# Shaping a nanobody against a virulence-associated protein D region

The target is a virulence-associated protein D region from Peptoniphilus: MYAIVLDLNFEILKNHFEDPHKIAFDEISHELNKFAFEKTTGNIFIHRLEKDGLKDLYRAINRLSTIPWLKDSIRELRAFKIEDWSNFTSIIKES

The starting nanobody, numbered sequentially rather than by an antibody scheme: QVQLQESGGGLVQPGGSLRLSCAASGSMKDLDLVGWYRQAPGKQRELVAAINIGGDTSYADSVKGRFTISRDNAKNTVYLQMNSLKPEDTAVYYCTATRLRGLDFYWGQGTQVTVSS

Backbone model:
Amino acid sequence: MYAIVLDLNFEILKNHFEDPHKIAFDEISHELNKFAFEKTTGNIFIHRLEKDGLKDLYRAINRLSTIPWLKDSIRELRAFKIEDWSNFTSIIKES
Amino acid sequence: QVQLQESGGGLVQPGGSLRLSCAASGSMKDLDLVGWYRQAPGKQRELVAAINIGGDTSYADSVKGRFTISRDNAKNTVYLQMNSLKPEDTAVYYCTATRLRGLDFYWGQGTQVTVSS
């Protein structure tokens, strides 16, 4: 299962958006949803399909690379392969 | 920056085979994702095959079982072995790559593959 995380330059985002953190990530979510990547808490996008993860990742990176305001503001884009994805929220809340 | 140069294209009969090569200049060590796109006349570019640094591969449904992507990091080279070629595979094939960091997406100049009787 593949995941994407983006590190954006907030100073540059201000030049493009009035509420840059929210609006920028909404736009990114819109684009990445086309390739089955969904935003989680913490600004990480997780591929939701059991197959085609690498193909969808490659297409997503290609698409994002054509967006001028994103190219201006991005400091780093990382992708990583996740063996397991676990939610420990209830354990922490119930302890 | 990274420059990509394709070779190995040409004219081939249906059922035949070709092996495309892509030489990368500069540093390949930061190119975690490499692959091949193609563009047939009058169509949009489409991803054909991709391979990551760890050797995981992915293919378009139209080429599964016929095409094989591989990479040789020591030689800074990516290959696409194309078997059982069909007229529908006629296209310009582009070597592509992206860095682990940043949002840089590199394209080669393209090599023509023509499958015709």
């Amino acid at each position: 299962m593949y995941a994407i995380v983006l590190d954006l330059n907030f100073e540059i985002l201000k030049n493009h958006f009035e509420d840059p953190h929210k609006i920028a990530f909404d736009e990114i979510s819109h684009e990445l949803n086309k390739f089955a990547f969904e935003k989680t808490t913490g600004n990480i996008f997780i591929h939701r399909l059991e197959k085609d993860g690498l193909k969808d990742l490659y297409r997503a990176i290609n698409r994002l690379s054509t967006i001028p305001w994103l190219k201006d503001s991005i400091r780093e884009l990382r992708a990583f392969k996740i063996e397991d994805w676990s939610n420990f929220t209830s354990i922490i809340k119930e302890s | 920056q990274v420059q990509l140069q394709e070779s190995g294209g040409g004219l081939v009969q249906p059922g035949g085979s070709l092996r495309l090569s892509c030489a990368a200049s500069g540093s390949m060590k930061d190119l975690d994702l490499v692959g091949w796109y193609r563009q047939a006349p009058g169509k949009q570019r489409e991803l054909v095959a991709a391979i990551n640094i760890g050797g995981d591969t992915s293919y378009a449904d139209s080429v599964k079982g016929r095409f094989t992507i591989s990479r040789d990091n020591a030689k800074n080279t990516v290959y696409l072995q194309m078997n059982s070629l069909k007229p529908e595979d006629t296209a310009v094939y582009y070597c592509t790559a992206t860095r682990l960091r940043g949002l840089d997406f590199y394209w080669g100049q393209g090599t023509q593959v023509t499958v015709s009787s």

All the complexes here are computer models, and the binding outcomes are predictions, not measurements.

## CDR3 and its neighbors

The first candidate carries T98V, and the predicted effect on binding is favorable. In the binder's CDR3, Thr98 rests against the target's Ile61, while valine reaches both Ile61 and Tyr58. Trading a hydroxyl for a methyl keeps the shape and probably suits this greasy patch of helix. The binder's Leu103 also gains a backbone hydrogen bond to target Lys71, though some contacts elsewhere drop away. This becomes the current lead.

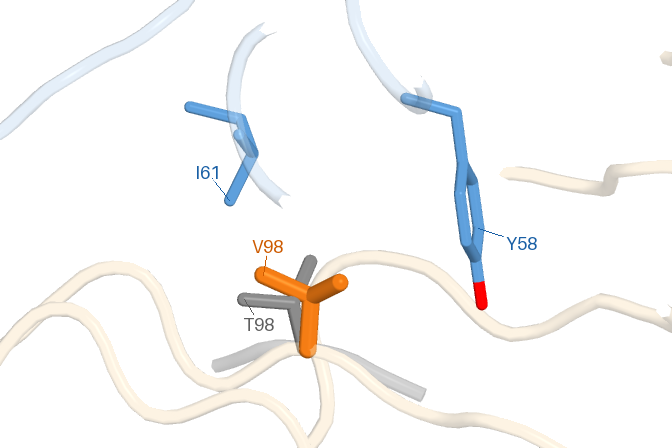
T98V beside target Tyr58 and Ile61, with the old side chain in gray, the new one in orange and target residues in blue. Only one of the repeated predictions is pictured each time, with dashes for its possible hydrogen bonds; the text counts only contacts that most of the models share.

After Y59N and L100Q, the binder is expected to lose affinity relative to the current lead. In CDR2, Tyr59 only grazes the target's Lys55, and Asn59 makes a backbone hydrogen bond to it. In CDR3, however, Leu100 lies against target Ile61, Leu77 and Ala79, whereas the polar glutamine finds no steady partner. Losing that nonpolar packing is a plausible cost, though the two swaps can't be separated.

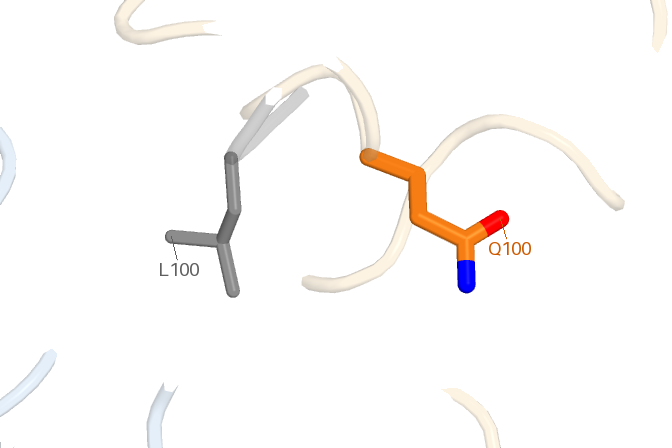
L100Q, with the old binder laid onto the new pose and no target residue near enough to draw.

With L100V and G102D, modeled binding comes out weaker. The shorter Val100 keeps the target's Leu77 and picks up Arg78, but gives up Ile61 and Ala79. Also in CDR3, Gly102 brushes target Lys71 and Ile74. Aspartate there merely brushes Lys71, with no salt bridge to repay the added charge. Neither swap is kept.

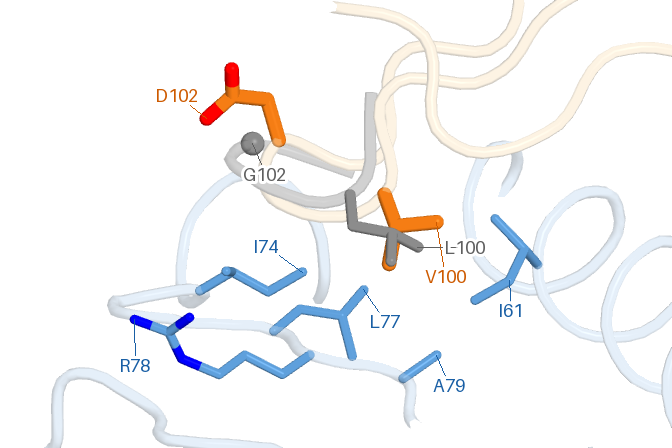
L100V and G102D among target Ile61, Ile74, Leu77, Arg78 and Ala79.

## CDR2 and the target helix

When S58I and A97I go into the current lead, predicted binding is sharply weakened. The binder's Ser58, in CDR2, sits against target Leu54 and Lys55, and so does isoleucine. Binder position 97, in CDR3, hardly meets the target's Tyr58 with either side chain. Framework Leu47 loses its contact with target Arg59, but the contacts don't account for so large a drop. Crowding from the extra bulk is one possibility.

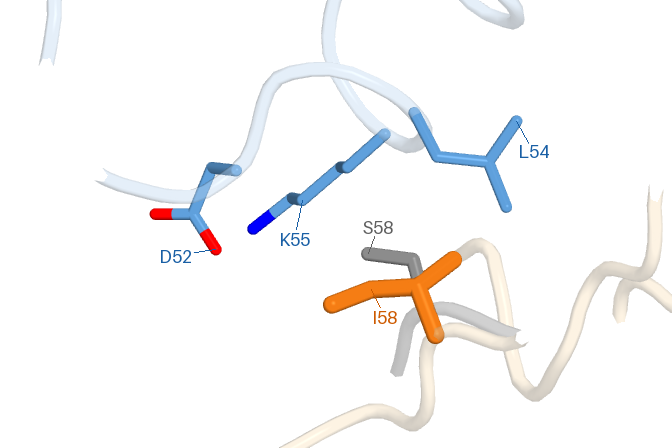
S58I next to target Asp52, Leu54 and Lys55.

The pair Y59W and L100Y is likely detrimental to binding. The binder's Trp59 stays as marginal to target Lys55 as the tyrosine it replaces. Tyr100 hydrogen-bonds to the target's Arg78 but abandons leucine's nonpolar contacts. Further along CDR3, Leu103 loses its backbone hydrogen bond to target Lys71, and Asp104 loses its salt bridge to the same lysine. The ring may be a poor fit where leucine sits.

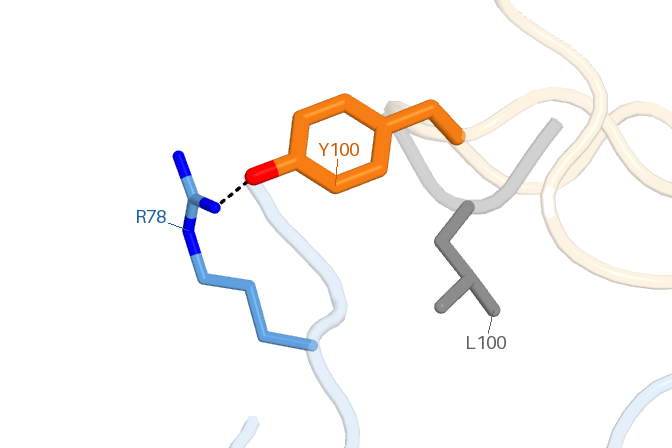
L100Y with target Arg78, the old binder laid onto the new pose.

Should S58R be made, recognition of the target is predicted to deteriorate badly. Like serine, the binder's Arg58 lies against target Leu54 and Lys55, while nearby Asp56 of CDR2 loses a hydrogen bond to target Tyr2. This lone swap puts a long, positive side chain beside a lysine. Together with the isoleucine candidate, it suggests that room is limited here, and charge repulsion may add to the trouble.

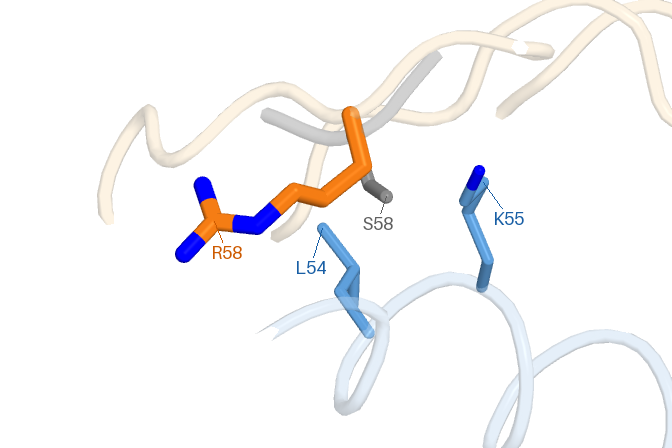
S58R against target Leu54 and Lys55.

## Around the target's Leu54 and Tyr2

For L33Y with V34L, both in CDR1, the computed verdict on binding is neutral. The binder's Leu33 contacts target Leu57 and Tyr58, and tyrosine adds Leu54. Binder position 34 only skims target Tyr58, whether valine or leucine. Elsewhere, framework Lys64 gains a salt bridge to target Asp52, while the binder's Asp56 loses its bond to target Tyr2. The larger side chains seem tolerated, but the current lead stays.

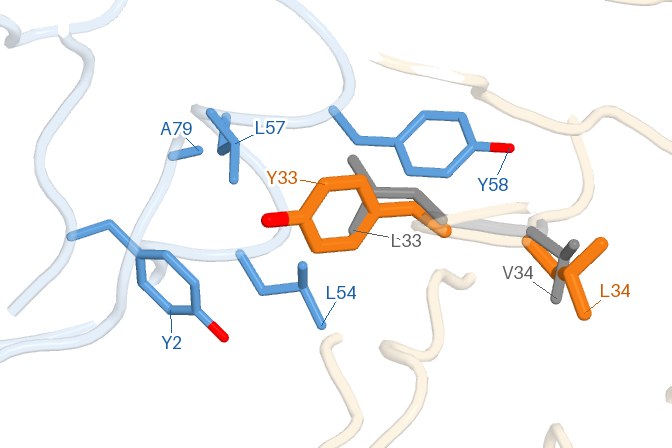
L33Y and V34L near target Tyr2, Leu54, Leu57, Tyr58 and Ala79.

After D56N and L100Y, predicted affinity falls below that of the current lead. The binder's Asp56 forms a hydrogen bond to target Tyr2 and a salt bridge to Lys81. Uncharged asparagine keeps neither and just grazes target Leu54. This time Tyr100 has no stable contact, and the binder's Leu103 and Asp104 again lose their bonds to target Lys71. Either swap could be responsible.

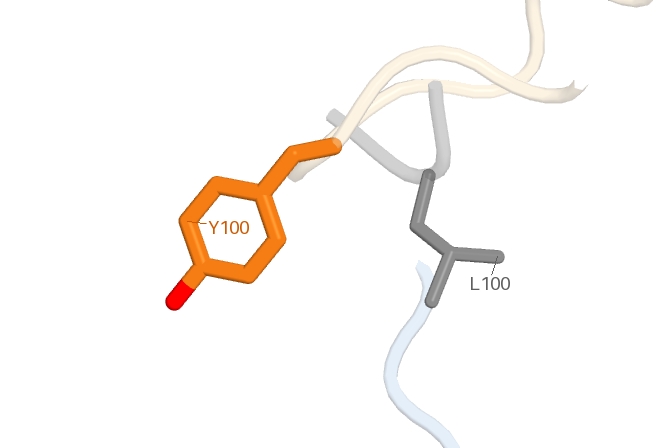
L100Y, with the old binder laid onto the new pose and no target residue within drawing range.

With N52Y, modeled binding comes out about equal to the current lead. In CDR2, Asn52 hydrogen-bonds to the target's Tyr2, whereas tyrosine leans on Tyr2 and Leu54. A polar bond is exchanged for packing of apparently similar value, so asparagine is retained.

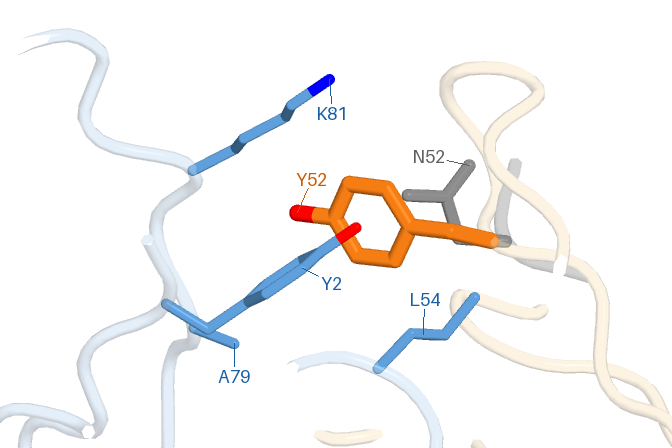
N52Y with target Tyr2, Leu54, Ala79 and Lys81.

## The target's Tyr58 and Ile61

When G35N and F105W are introduced, predicted binding is severely weakened. In the current lead, the backbone of CDR1's Gly35 hydrogen-bonds to target Tyr58, and CDR3's Phe105 covers target Tyr58, Ile61 and Asn62. The candidate has no reliable modeled pose, so its contacts are unknown. Both swaps add bulk around the same target tyrosine, where the fit may already be snug.

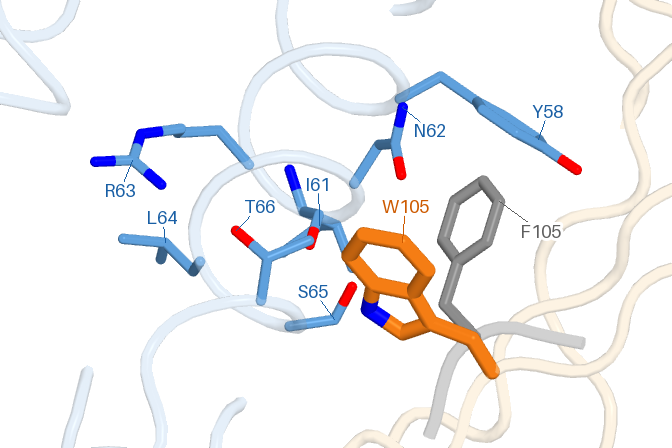
F105W laid onto the earlier design's pose, beside target Tyr58 and the stretch from Ile61 to Thr66.

Combining D56N with L100I is expected to hurt binding. The binder's Asn56 only brushes target Tyr2, Leu54 and Lys81, without aspartate's bonds. Ile100, like valine before it, contacts target Leu77 and Arg78 but misses Ile61 and Ala79. Leucine's particular shape may matter beyond its greasiness, although every replacement at binder position 100 comes with a second swap.

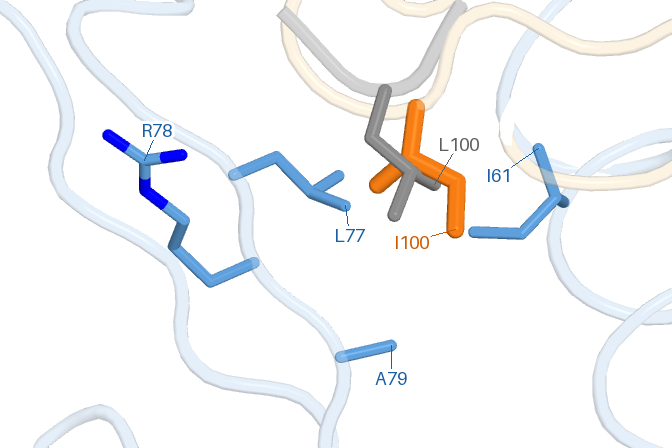
L100I among target Ile61, Leu77, Arg78 and Ala79.

With V98H and L103S, modeled recognition deteriorates steeply. The binder's Val98 sits on target Tyr58 and Ile61, and its Leu103 nestles against target Leu64, Ser65, Leu70 and Lys71. No trustworthy pose emerges for the candidate. Making both of these nonpolar CDR3 residues polar probably removes important packing, but their individual shares are unknown.

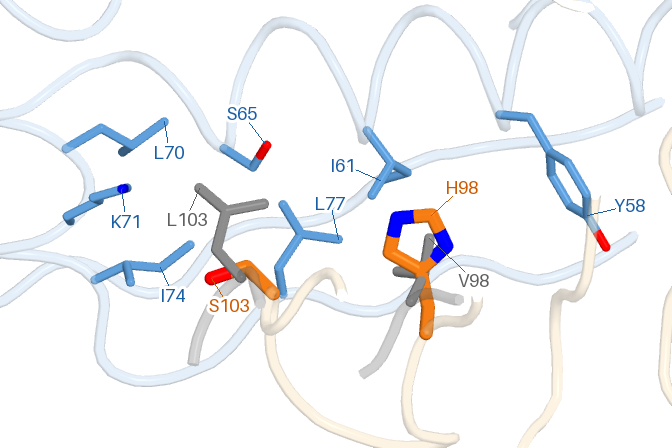
L103S and V98H with target Tyr58, Ile61, Ser65, Leu70, Lys71, Ile74 and Leu77.

## From the target's Lys55 to Lys71

For S58A together with G102F, the predicted effect on binding is favorable. The binder's Ala58 keeps serine's contacts with target Leu54 and Lys55 while staying small. Where Gly102 hardly engages the target, Phe102 makes a backbone hydrogen bond to Lys71, which hints at a change in how the loop sits.

The binder's Arg101 also forms a backbone-to-backbone hydrogen bond with target Leu77. Framework Asp61 gains a salt bridge to target Lys55, though framework Lys64 brings a like charge near that lysine. Neither swap can take sole credit, and both enter the current lead.

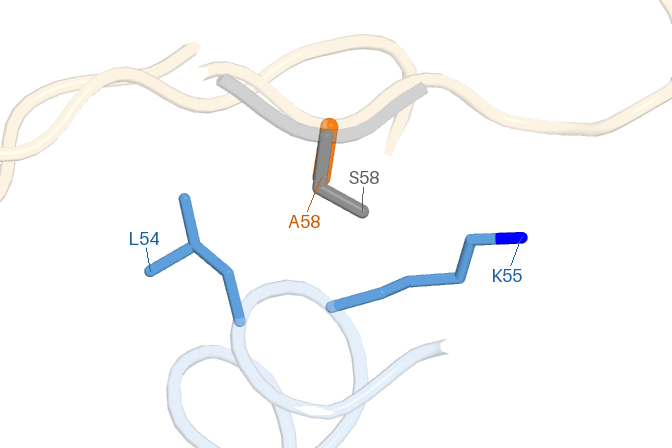
S58A against target Leu54 and Lys55.

After T96Y, the binder is predicted to suffer a large loss in affinity. Thr96 of CDR3 packs against the target's Tyr58 and hydrogen-bonds to it through both backbone and side chain. With tyrosine in its place, the complex cannot be modeled with confidence. A large ring presumably neither fits the space nor places its hydroxyl where threonine does.

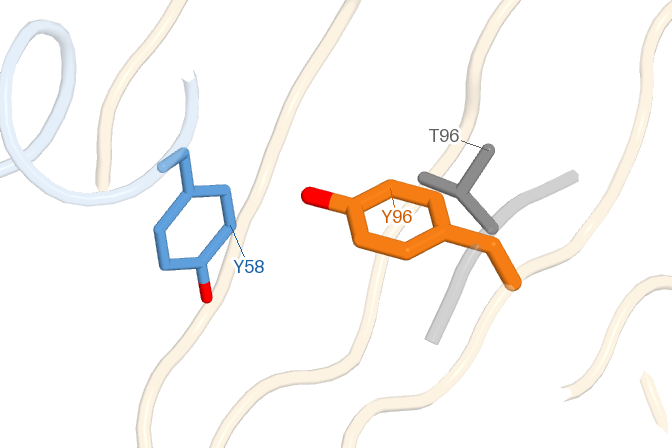
T96Y beside target Tyr58.

With L33M and F102R, computed binding comes out stronger than for the current lead. The binder's flexible Met33 keeps leucine's contacts with target Leu57 and Tyr58. Arg102 retains the backbone hydrogen bond to target Lys71 and adds a bond to the backbone of target Arg75, something phenylalanine's ring cannot do.

Packing shifts too: the binder's Leu103 gains target Leu77 but lifts off Ser65 and Lys71, and its Val98 leaves target Ile61. The new hydrogen bond may explain the gain, though the swaps are only tested together. Both join the current lead.

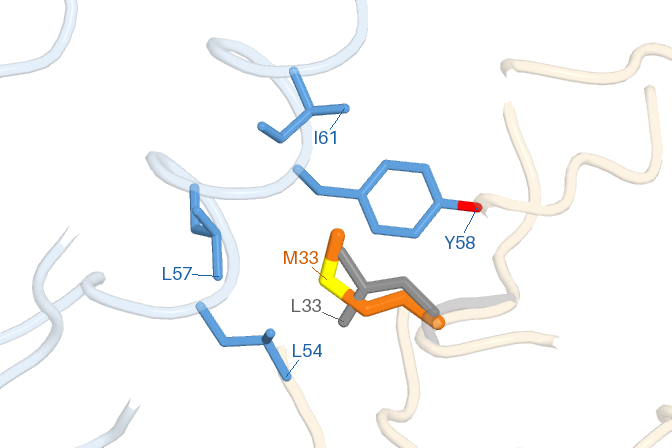
L33M with target Leu54, Leu57, Tyr58 and Ile61.

## The pocket by the target's Leu64 and Leu70

When A58D and L103V are introduced, predicted binding is essentially unchanged. The binder's Asp58 keeps alanine's packing and hydrogen-bonds to the backbone of target Lys55, but sits near the like-charged target Asp52. Val103 exchanges target Ile61 and Leu70 for Ser65 and Ile74, keeping Leu64, Leu77 and the backbone bond to Lys71. Gains and losses may cancel, and the current lead stands.

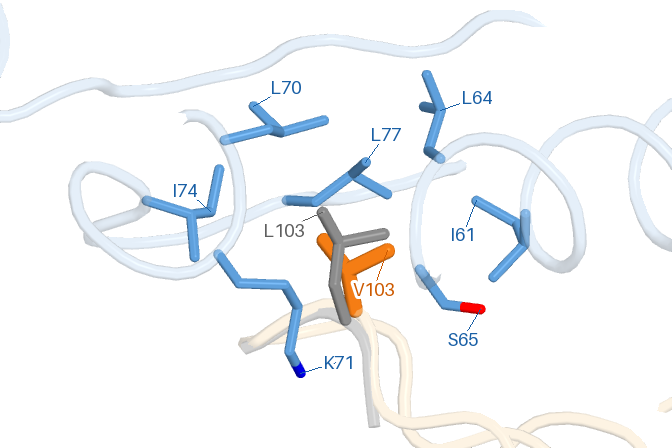
L103V among target Ile61, Leu64, Ser65, Leu70, Lys71, Ile74 and Leu77.

L103Y is likely to be highly detrimental to binding. The binder's Tyr103 hydrogen-bonds to the backbone of target Leu64 and contacts Lys71, Ile74 and Leu77, but gives up leucine's packing on Ile61, Leu64 and Leu70. Its CDR3 neighbors suffer as well: Arg101 loses its backbone bond to target Leu77, and Arg102 and Asp104 lose their bonds to target Lys71. The ring seems too large for this pocket and may displace the loop.

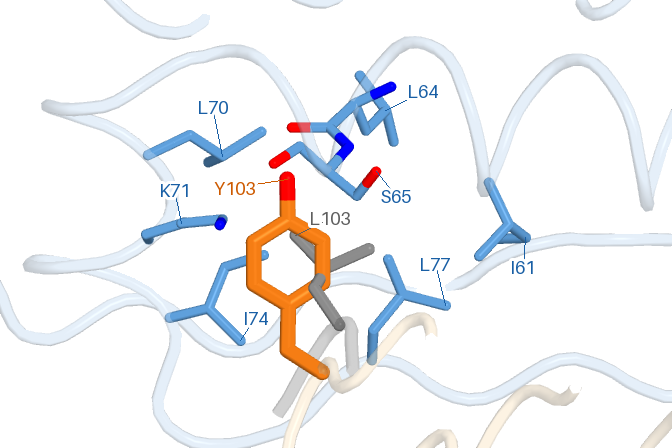
L103Y with target Ile61, Leu64, Ser65, Leu70, Lys71, Ile74 and Leu77.

## What this target wants from a binder

The best design carries L33M, S58A, T98V and G102R. It has a confidently modeled interface and is predicted to bind far better than the starting nanobody.

Its sequence is: QVQLQESGGGLVQPGGSLRLSCAASGSMKDLDMVGWYRQAPGKQRELVAAINIGGDTAYADSVKGRFTISRDNAKNTVYLQMNSLKPEDTAVYYCTAVRLRRLDFYWGQGTQVTVSS

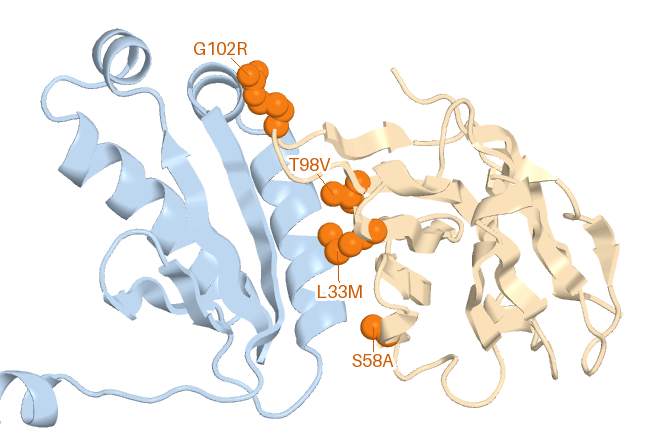
The final complex, with the target in pale blue, the binder in pale orange and side chains that differ from the start as orange spheres.

The predictions favor a close fit around the target's Tyr58. The binder supplies compact Gly35 and Thr96 for hydrogen bonds, and Met33, Tyr37, Leu47, Ala50, Val98 and Phe105 for packing. Valine is preferred to threonine at binder position 98.

In CDR3, they favor aliphatic side chains: Leu100 against target Ile61 and Leu77, and Leu103 in the pocket lined by target Leu64 and Leu70. Around these, the binder's Arg101 and Arg102 hydrogen-bond to the target backbone, and its Asp104 pairs with target Lys71. In CDR2, they favor a small residue at position 58 and keeping Asp56 opposite target Lys81. Binder positions 33 and 52 appear more forgiving.

The clearest swaps to avoid, each predicted to be very costly on its own, are arginine at binder position 58 and tyrosine at 96 or 103. Paired swaps also argue, less directly, against replacing the binder's Leu100, neutralizing its Asp56 or enlarging its Gly35 and Phe105 together.